A phenylalanine on a helix of the target, a bacterial phosphoesterase, lies at the heart of this site, among other aromatic side chains and a scattering of charges. The binder is a nanobody. Nothing here is measured: all structures and all effects on binding are computed predictions.

Target sequence: MKIGVLSDTHDQWEKIHKAVKIFNDQRVQLVIHCGDWVSPFTLAFYKDLRAPMKGVFGNNDGDRFNHLKYVERLGLNIQFEERTLKIHIAGRKIFVYHGDYGDVTDALVTCGRYDAVFHGHTHQKINKTFGKTLSLNPGTLMPVTDEKIRGASIAVYETKTNTAALHSLS

Starting nanobody: QVQLQESGGGLVQPGGSLRLSCAASGFTSDYLFMTWVRQAPGEGREWVSSIDIKDGMKYYADSVKGRFTIARDNVKNTLYLLMDSLKSDDTAVYYCARIDDDGRRISWGQGTQVTVSS

Predicted complex (target, then binder):
């Protein structure tokens, strides 16, 4: 089973539109957003996404009411959780957390309870295994050119292998 | 079919102001919002500002927040971008775009050049 993973989209609606096309072409069965959606109007660009979507809010997601209002207004298949999301799918235990407290992210990744931890916040791509646990940060959609935050990206996670691939959107 | 035409670009000194216009014609009825996007030489497109057509909510990129103002004249069916305190980094081709219902169709204008030069 393939799961699309993106985070820190920060109103980059044109890249959201591109991300949706990639997720559809990859035939992902679920998409996870790790937070920092920011402005509710960008939800319109998930309309063409074939898969259901779930996500958590990040530290920059202050307008939560209008996010819910846009989901209803546009008939979107998106479900929000306030802080954390636990997923048990295709035999995998996955924890989703925005990552605004790094010590919490480290504990989740190292505690041995999860097959994968999906997170964001740092905008840095991470695709690394610690013990049995995959730590996955899909990066950001921001056009930031900092050497540590190179270009816009998303990820596709495979439950069969507990591995992911990063996809550039630049 | 909708057609979008930008105007009001030009050469301006740093600290100066410009007003961009985007005239829309040939309407179909159902669209969600209008937006401004810019592209500097050798760069990808950068979102600048959007306005929700139904509730009038306005959104700005951090790079322009407090300096740019998006506005719409519903009678003239024209979108504006009021740009104050312009910087050399604002030099770009500015495009308006219309996002139709469902977010599936995006109509683009031809672009207008803004050059901020000391």

Numbering runs sequentially along each chain, following no antibody scheme. That phenylalanine, F41, initially meets binder residues F33, W47, S50 and Y59, while the framework's V37, W47 and W108 surround target W13. Each variant carries substitutions in the reference, the best binder so far, and is compared with it.

Binder D52, in CDR2, hydrogen-bonds to target Y70 and pairs with R73; binder Y59 rests on target S39, P40 and F41. What verdict would you give D52E with Y59L?

Result: Unfavourable; predicted binding goes down. The variant cannot be placed reliably, so its contacts are unknown. A longer acid may fit poorly, or leucine may be a poor replacement for the ring.

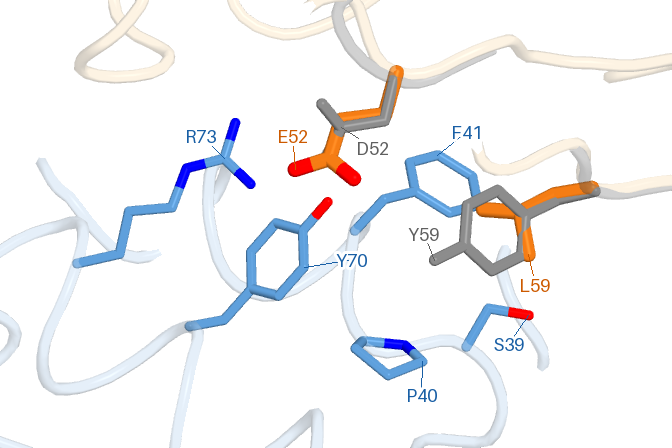
D52E and Y59L overlaid on the earlier pose, with old side chains gray, new ones orange, and target S39, P40, F41, Y70 and R73 blue. Each close-up shows one of several predicted models, with close polar atoms joined by dashes; a bond that most other predictions lack is treated as absent in the text.

Is it true that D52Y with Y59T, replacing those same partners of target R73 and F41, would leave binding unaffected?

Result: Yes, predicted binding is essentially unaffected, and the reference stays. The nanobody shifts, laying Y52 against target R73 and L74, while its T59 meets target N66 and hydrogen-bonds to Y70. These gains may offset the losses, which include the salt bridge from binder R45 to target E14.

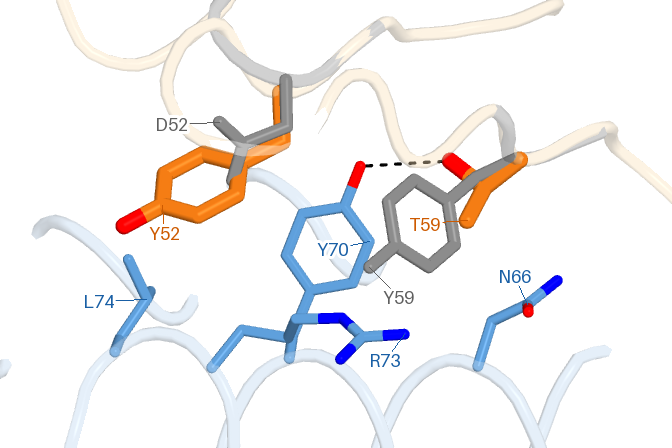
D52Y and Y59T beside target N66, Y70, R73 and L74, with the old binder overlaid on the new pose.

In CDR3, binder I99 contacts target F45, and binder R104 forms a salt bridge with target D48. How would you characterise the impact of I99Y with R104F on the bound state?

Result: The modelled bound state is destabilised, and no dependable pose emerges. Phenylalanine cannot pair with an acid, and the tyrosine hydroxyl may be unwelcome among nonpolar rings. Either could be responsible.

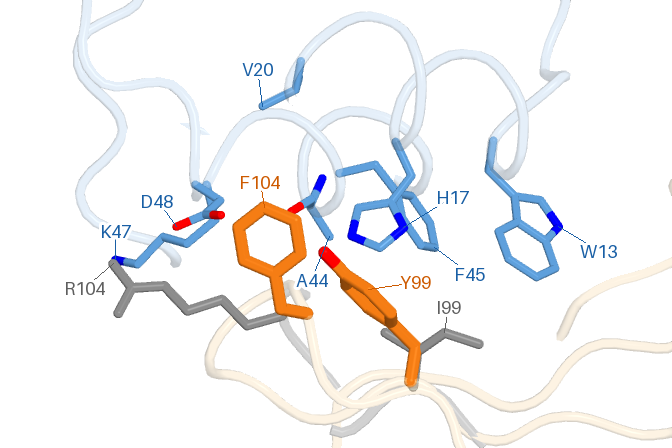
I99Y and R104F overlaid on the earlier pose, near target W13, F45, K47 and D48.

Binder M57 has no consistent partner, while binder D102 lies against target K47. Would swapping the reference for the M57T, D102Q variant improve our hit?

Result: Yes, a predicted improvement, and both substitutions carry forward. T57 only grazes target N66 and K69, as Q102 does target A44 and K47. The benefit may be indirect: binder D52 gains a salt bridge to target K69, and binder I99 reaches target F41.

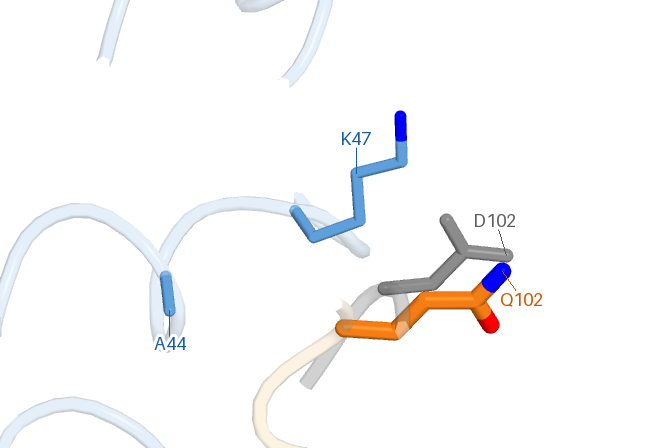
D102Q beside target A44 and K47.

Binder S50 sits against target F41, and binder R104 still pairs with target D48. Briefly: S50K with R104F, and binding?

Result: The pair greatly impairs predicted binding, leaving the pose uncertain. A long, charged lysine probably suits the space beside F41 poorly, and the salt bridge to D48 is again forfeited.

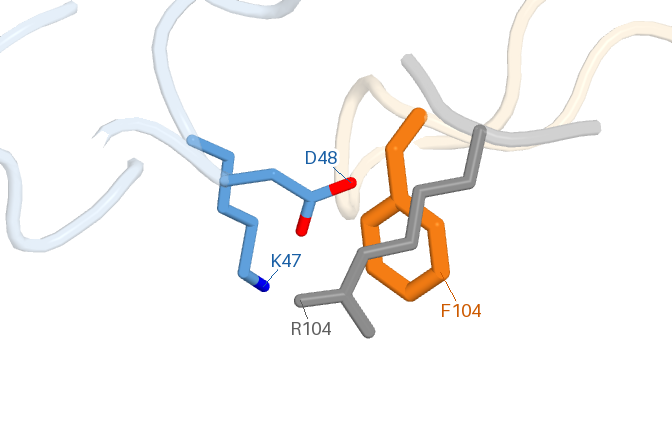
R104F beside target K47 and D48.

Binder I99 now touches target F41 and F45, while binder D100 just brushes target A44. What verdict would you give I99F with D100G?

Result: Favourable; predicted binding goes up, and this becomes the reference. F99 spans target W13, F41 and F45, while G100 makes no lasting contact. The ring plausibly fills this aromatic cluster better, though glycine may also help by letting the loop adjust.

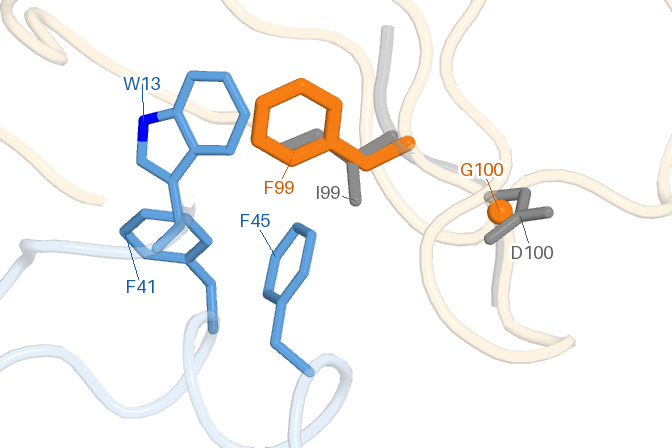
I99F and D100G with target W13, F41 and F45.

Binder D55 forms salt bridges with target K69 and R73, and binder F99 sits among the three target rings. Is it true that D55Q with F99Y would leave binding unaffected?

Result: No, binding is predicted to drop sharply, with no trustworthy pose. Glutamine removes a charge facing two basic residues, and tyrosine may bury a hydroxyl; their shares cannot be separated.

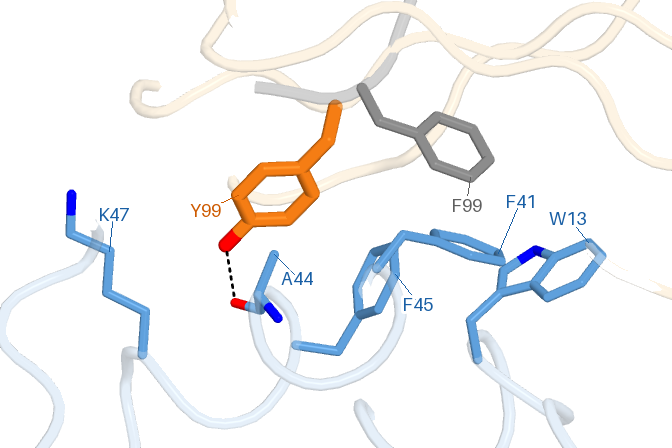
F99Y among target W13, F41, A44, F45 and K47.

Binder L32, in CDR1, leans on target L74. How would you characterise the impact of L32V on the bound state?

Result: The modelled bound state is strongly destabilised, and its geometry is unresolved. Valine, shorter and branched nearer the backbone, may fall short of L74 or distort the loop.

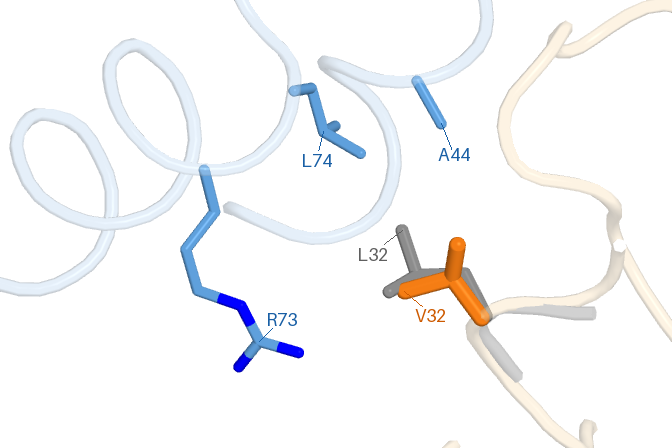
L32V near target A44, R73 and L74.

Binder K54 skims target R73, a like charge, while binder F99 contacts target W13, F41 and F45. Would swapping the reference for the K54E, F99I variant improve our hit?

Result: No, a predicted setback. E54 does form a salt bridge with R73, but I99 retains only F45. The lost aromatic packing seems to outweigh the new charge pair.

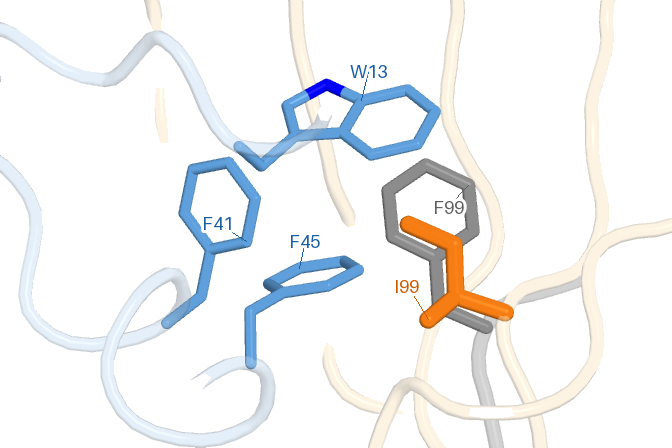
F99I with target W13, F41 and F45.

Binder T57 makes only glancing contact with target N66 and K69. Briefly: T57S and binding?

Result: It improves predicted binding and is kept. S57 hydrogen-bonds to target K69, and binder L32, Y59 and I106 gain contacts with target Y70, N66 and F45, respectively. Shedding the methyl group may let the hydroxyl orient better and CDR2 settle closer.

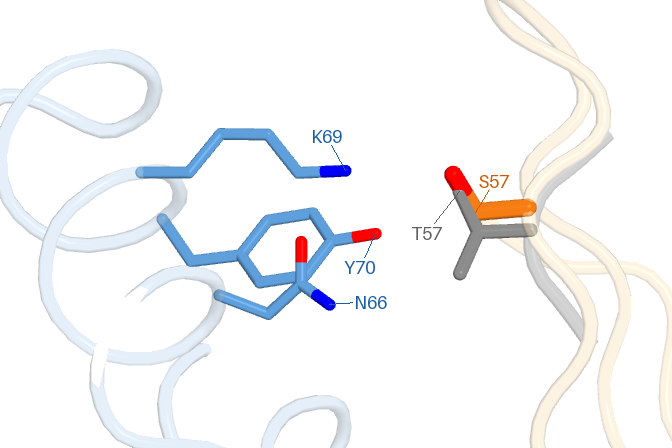
T57S beside target N66, K69 and Y70.

Binder D52 lies against target Y70, hydrogen-bonds to it and pairs with target R73. What verdict would you give D52P?

Result: Very unfavourable; predicted binding falls steeply, and no pose is convincing. Proline can make neither polar interaction. Since tyrosine is tolerated here alongside Y59T, proline's constraint on the backbone may matter as well as the lost charge.

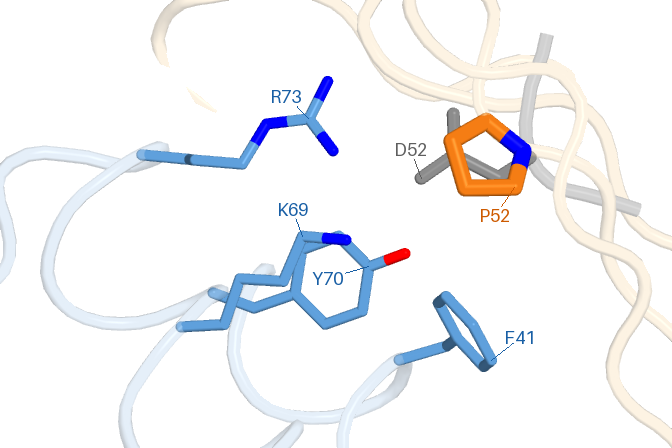
D52P near target F41, K69, Y70 and R73.

Binder G100 now lightly touches target A44, and binder D101 grazes target A44, K47 and L74. Is it true that G100V with D101L would leave binding unaffected?

Result: No, computed binding drops a long way. V100 finds no steady partner, and L101 only brushes K47 and L74. Binder S57 loses its hydrogen bond, and binder R104 approaches the like charge of target K47. A disturbed CDR3 may be unsettling the wider interface.

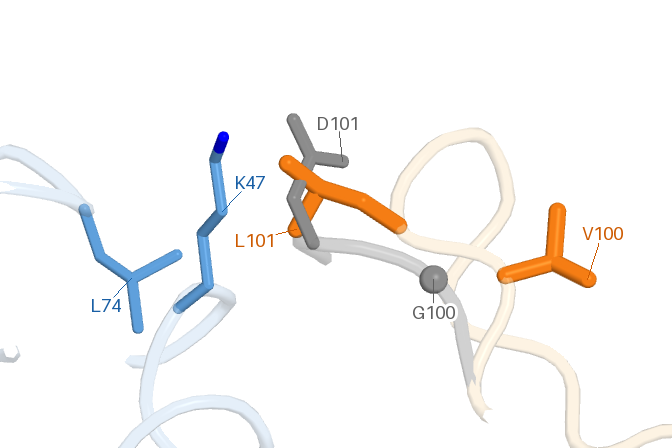
G100V and D101L with target K47 and L74.

Binder Q102 now rests on target K47, and binder I106 on target F45. How would you characterise the impact of Q102D with I106T on the bound state?

Result: The modelled bound state is stabilised, and both substitutions enter the reference. The restored D102 lightly touches target A44, K47 and D48, while T106 has no regular contact. An acid near K47 might help, but the contacts do not explain the gain.

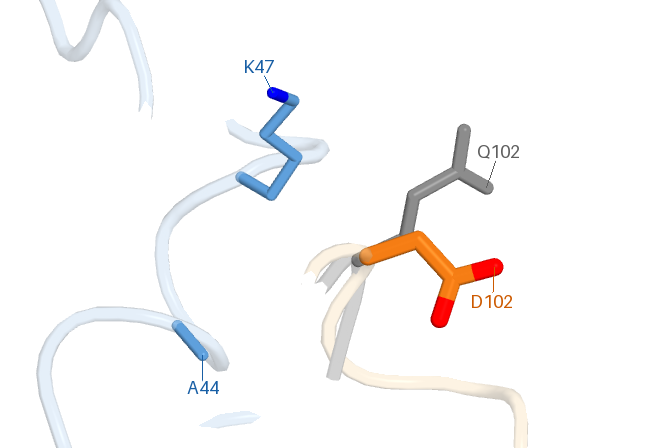
Q102D beside target A44 and K47.

Binder D101 still scarcely reaches target A44, K47 and L74. Would swapping the reference for a variant with D101L alone improve our hit?

Result: No, a large predicted setback. L101 grazes A44 and L74, and two hydrogen bonds disappear: binder Y59 to target N66, and a backbone link from binder G103 to target A44. The aspartate may therefore serve mainly to maintain the shape of CDR3.

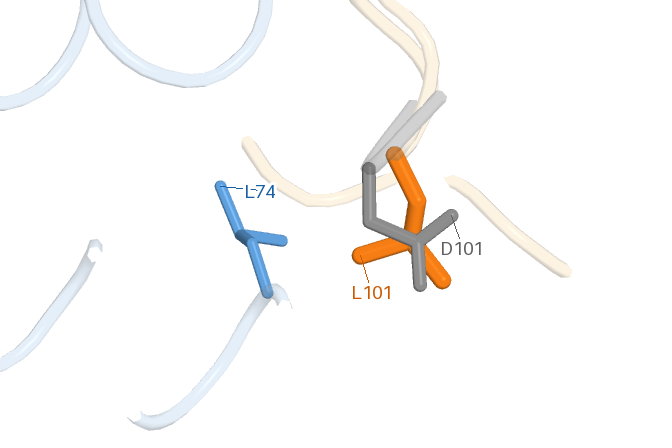
D101L beside target L74.

Binder F99 contacts target W13, F41 and F45, while binder D101 has those same faint contacts. Briefly: F99I with D101I, and binding?

Result: The pair severely impairs predicted binding. I99 reaches all three rings this time, and I101 just brushes L74. The two hydrogen bonds lost with D101L vanish again, suggesting that a nonpolar residue at 101 is part of the cost.

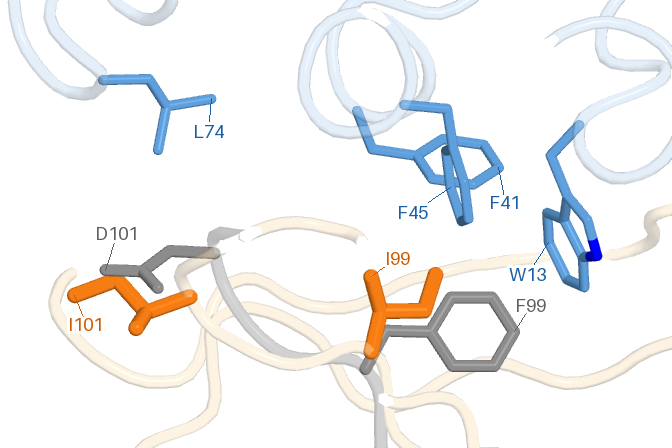
F99I and D101I with target W13, F41, F45 and L74.

The best design overall carries M57S, I99F, D100G and I106T. Its predicted binding is far better than that of the start, and its interface is modelled with confidence.

Final nanobody: QVQLQESGGGLVQPGGSLRLSCAASGFTSDYLFMTWVRQAPGEGREWVSSIDIKDGSKYYADSVKGRFTIARDNVKNTLYLLMDSLKSDDTAVYYCARFGDDGRRTSWGQGTQVTVSS

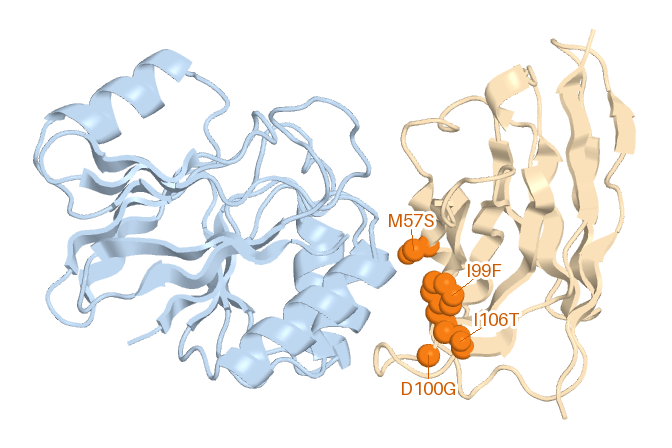
The final complex, with the target pale blue, the binder pale orange and side chains that differ from the start as orange spheres.

The predictions favour a binder that covers the target's aromatic cluster of W13, F41 and F45 with largely nonpolar side chains. Binder F99 touches all three, supported by F33, V37, W47 and W108, although position 99 is never varied alone. Against target L74, they prefer leucine to valine at binder position 32.

Around that core, they favour complementary polar groups. Binder D52 and D55 face the basic patch of target K69 and R73, the small binder S57 hydrogen-bonds to K69, and binder Y59 bonds to target N66 and Y70. In CDR3, R104 pairs with target D48, the backbone of G103 meets target A44, and D101 is worth keeping despite its faint contacts.

The clearest things to avoid in the binder are valine at 32, proline at 52 and leucine at 101, each heavily penalised on its own. Tyrosine at 99, phenylalanine at 104, lysine at 50 and loss of the acid at 55 also appear disfavoured, though those predictions rest on paired substitutions.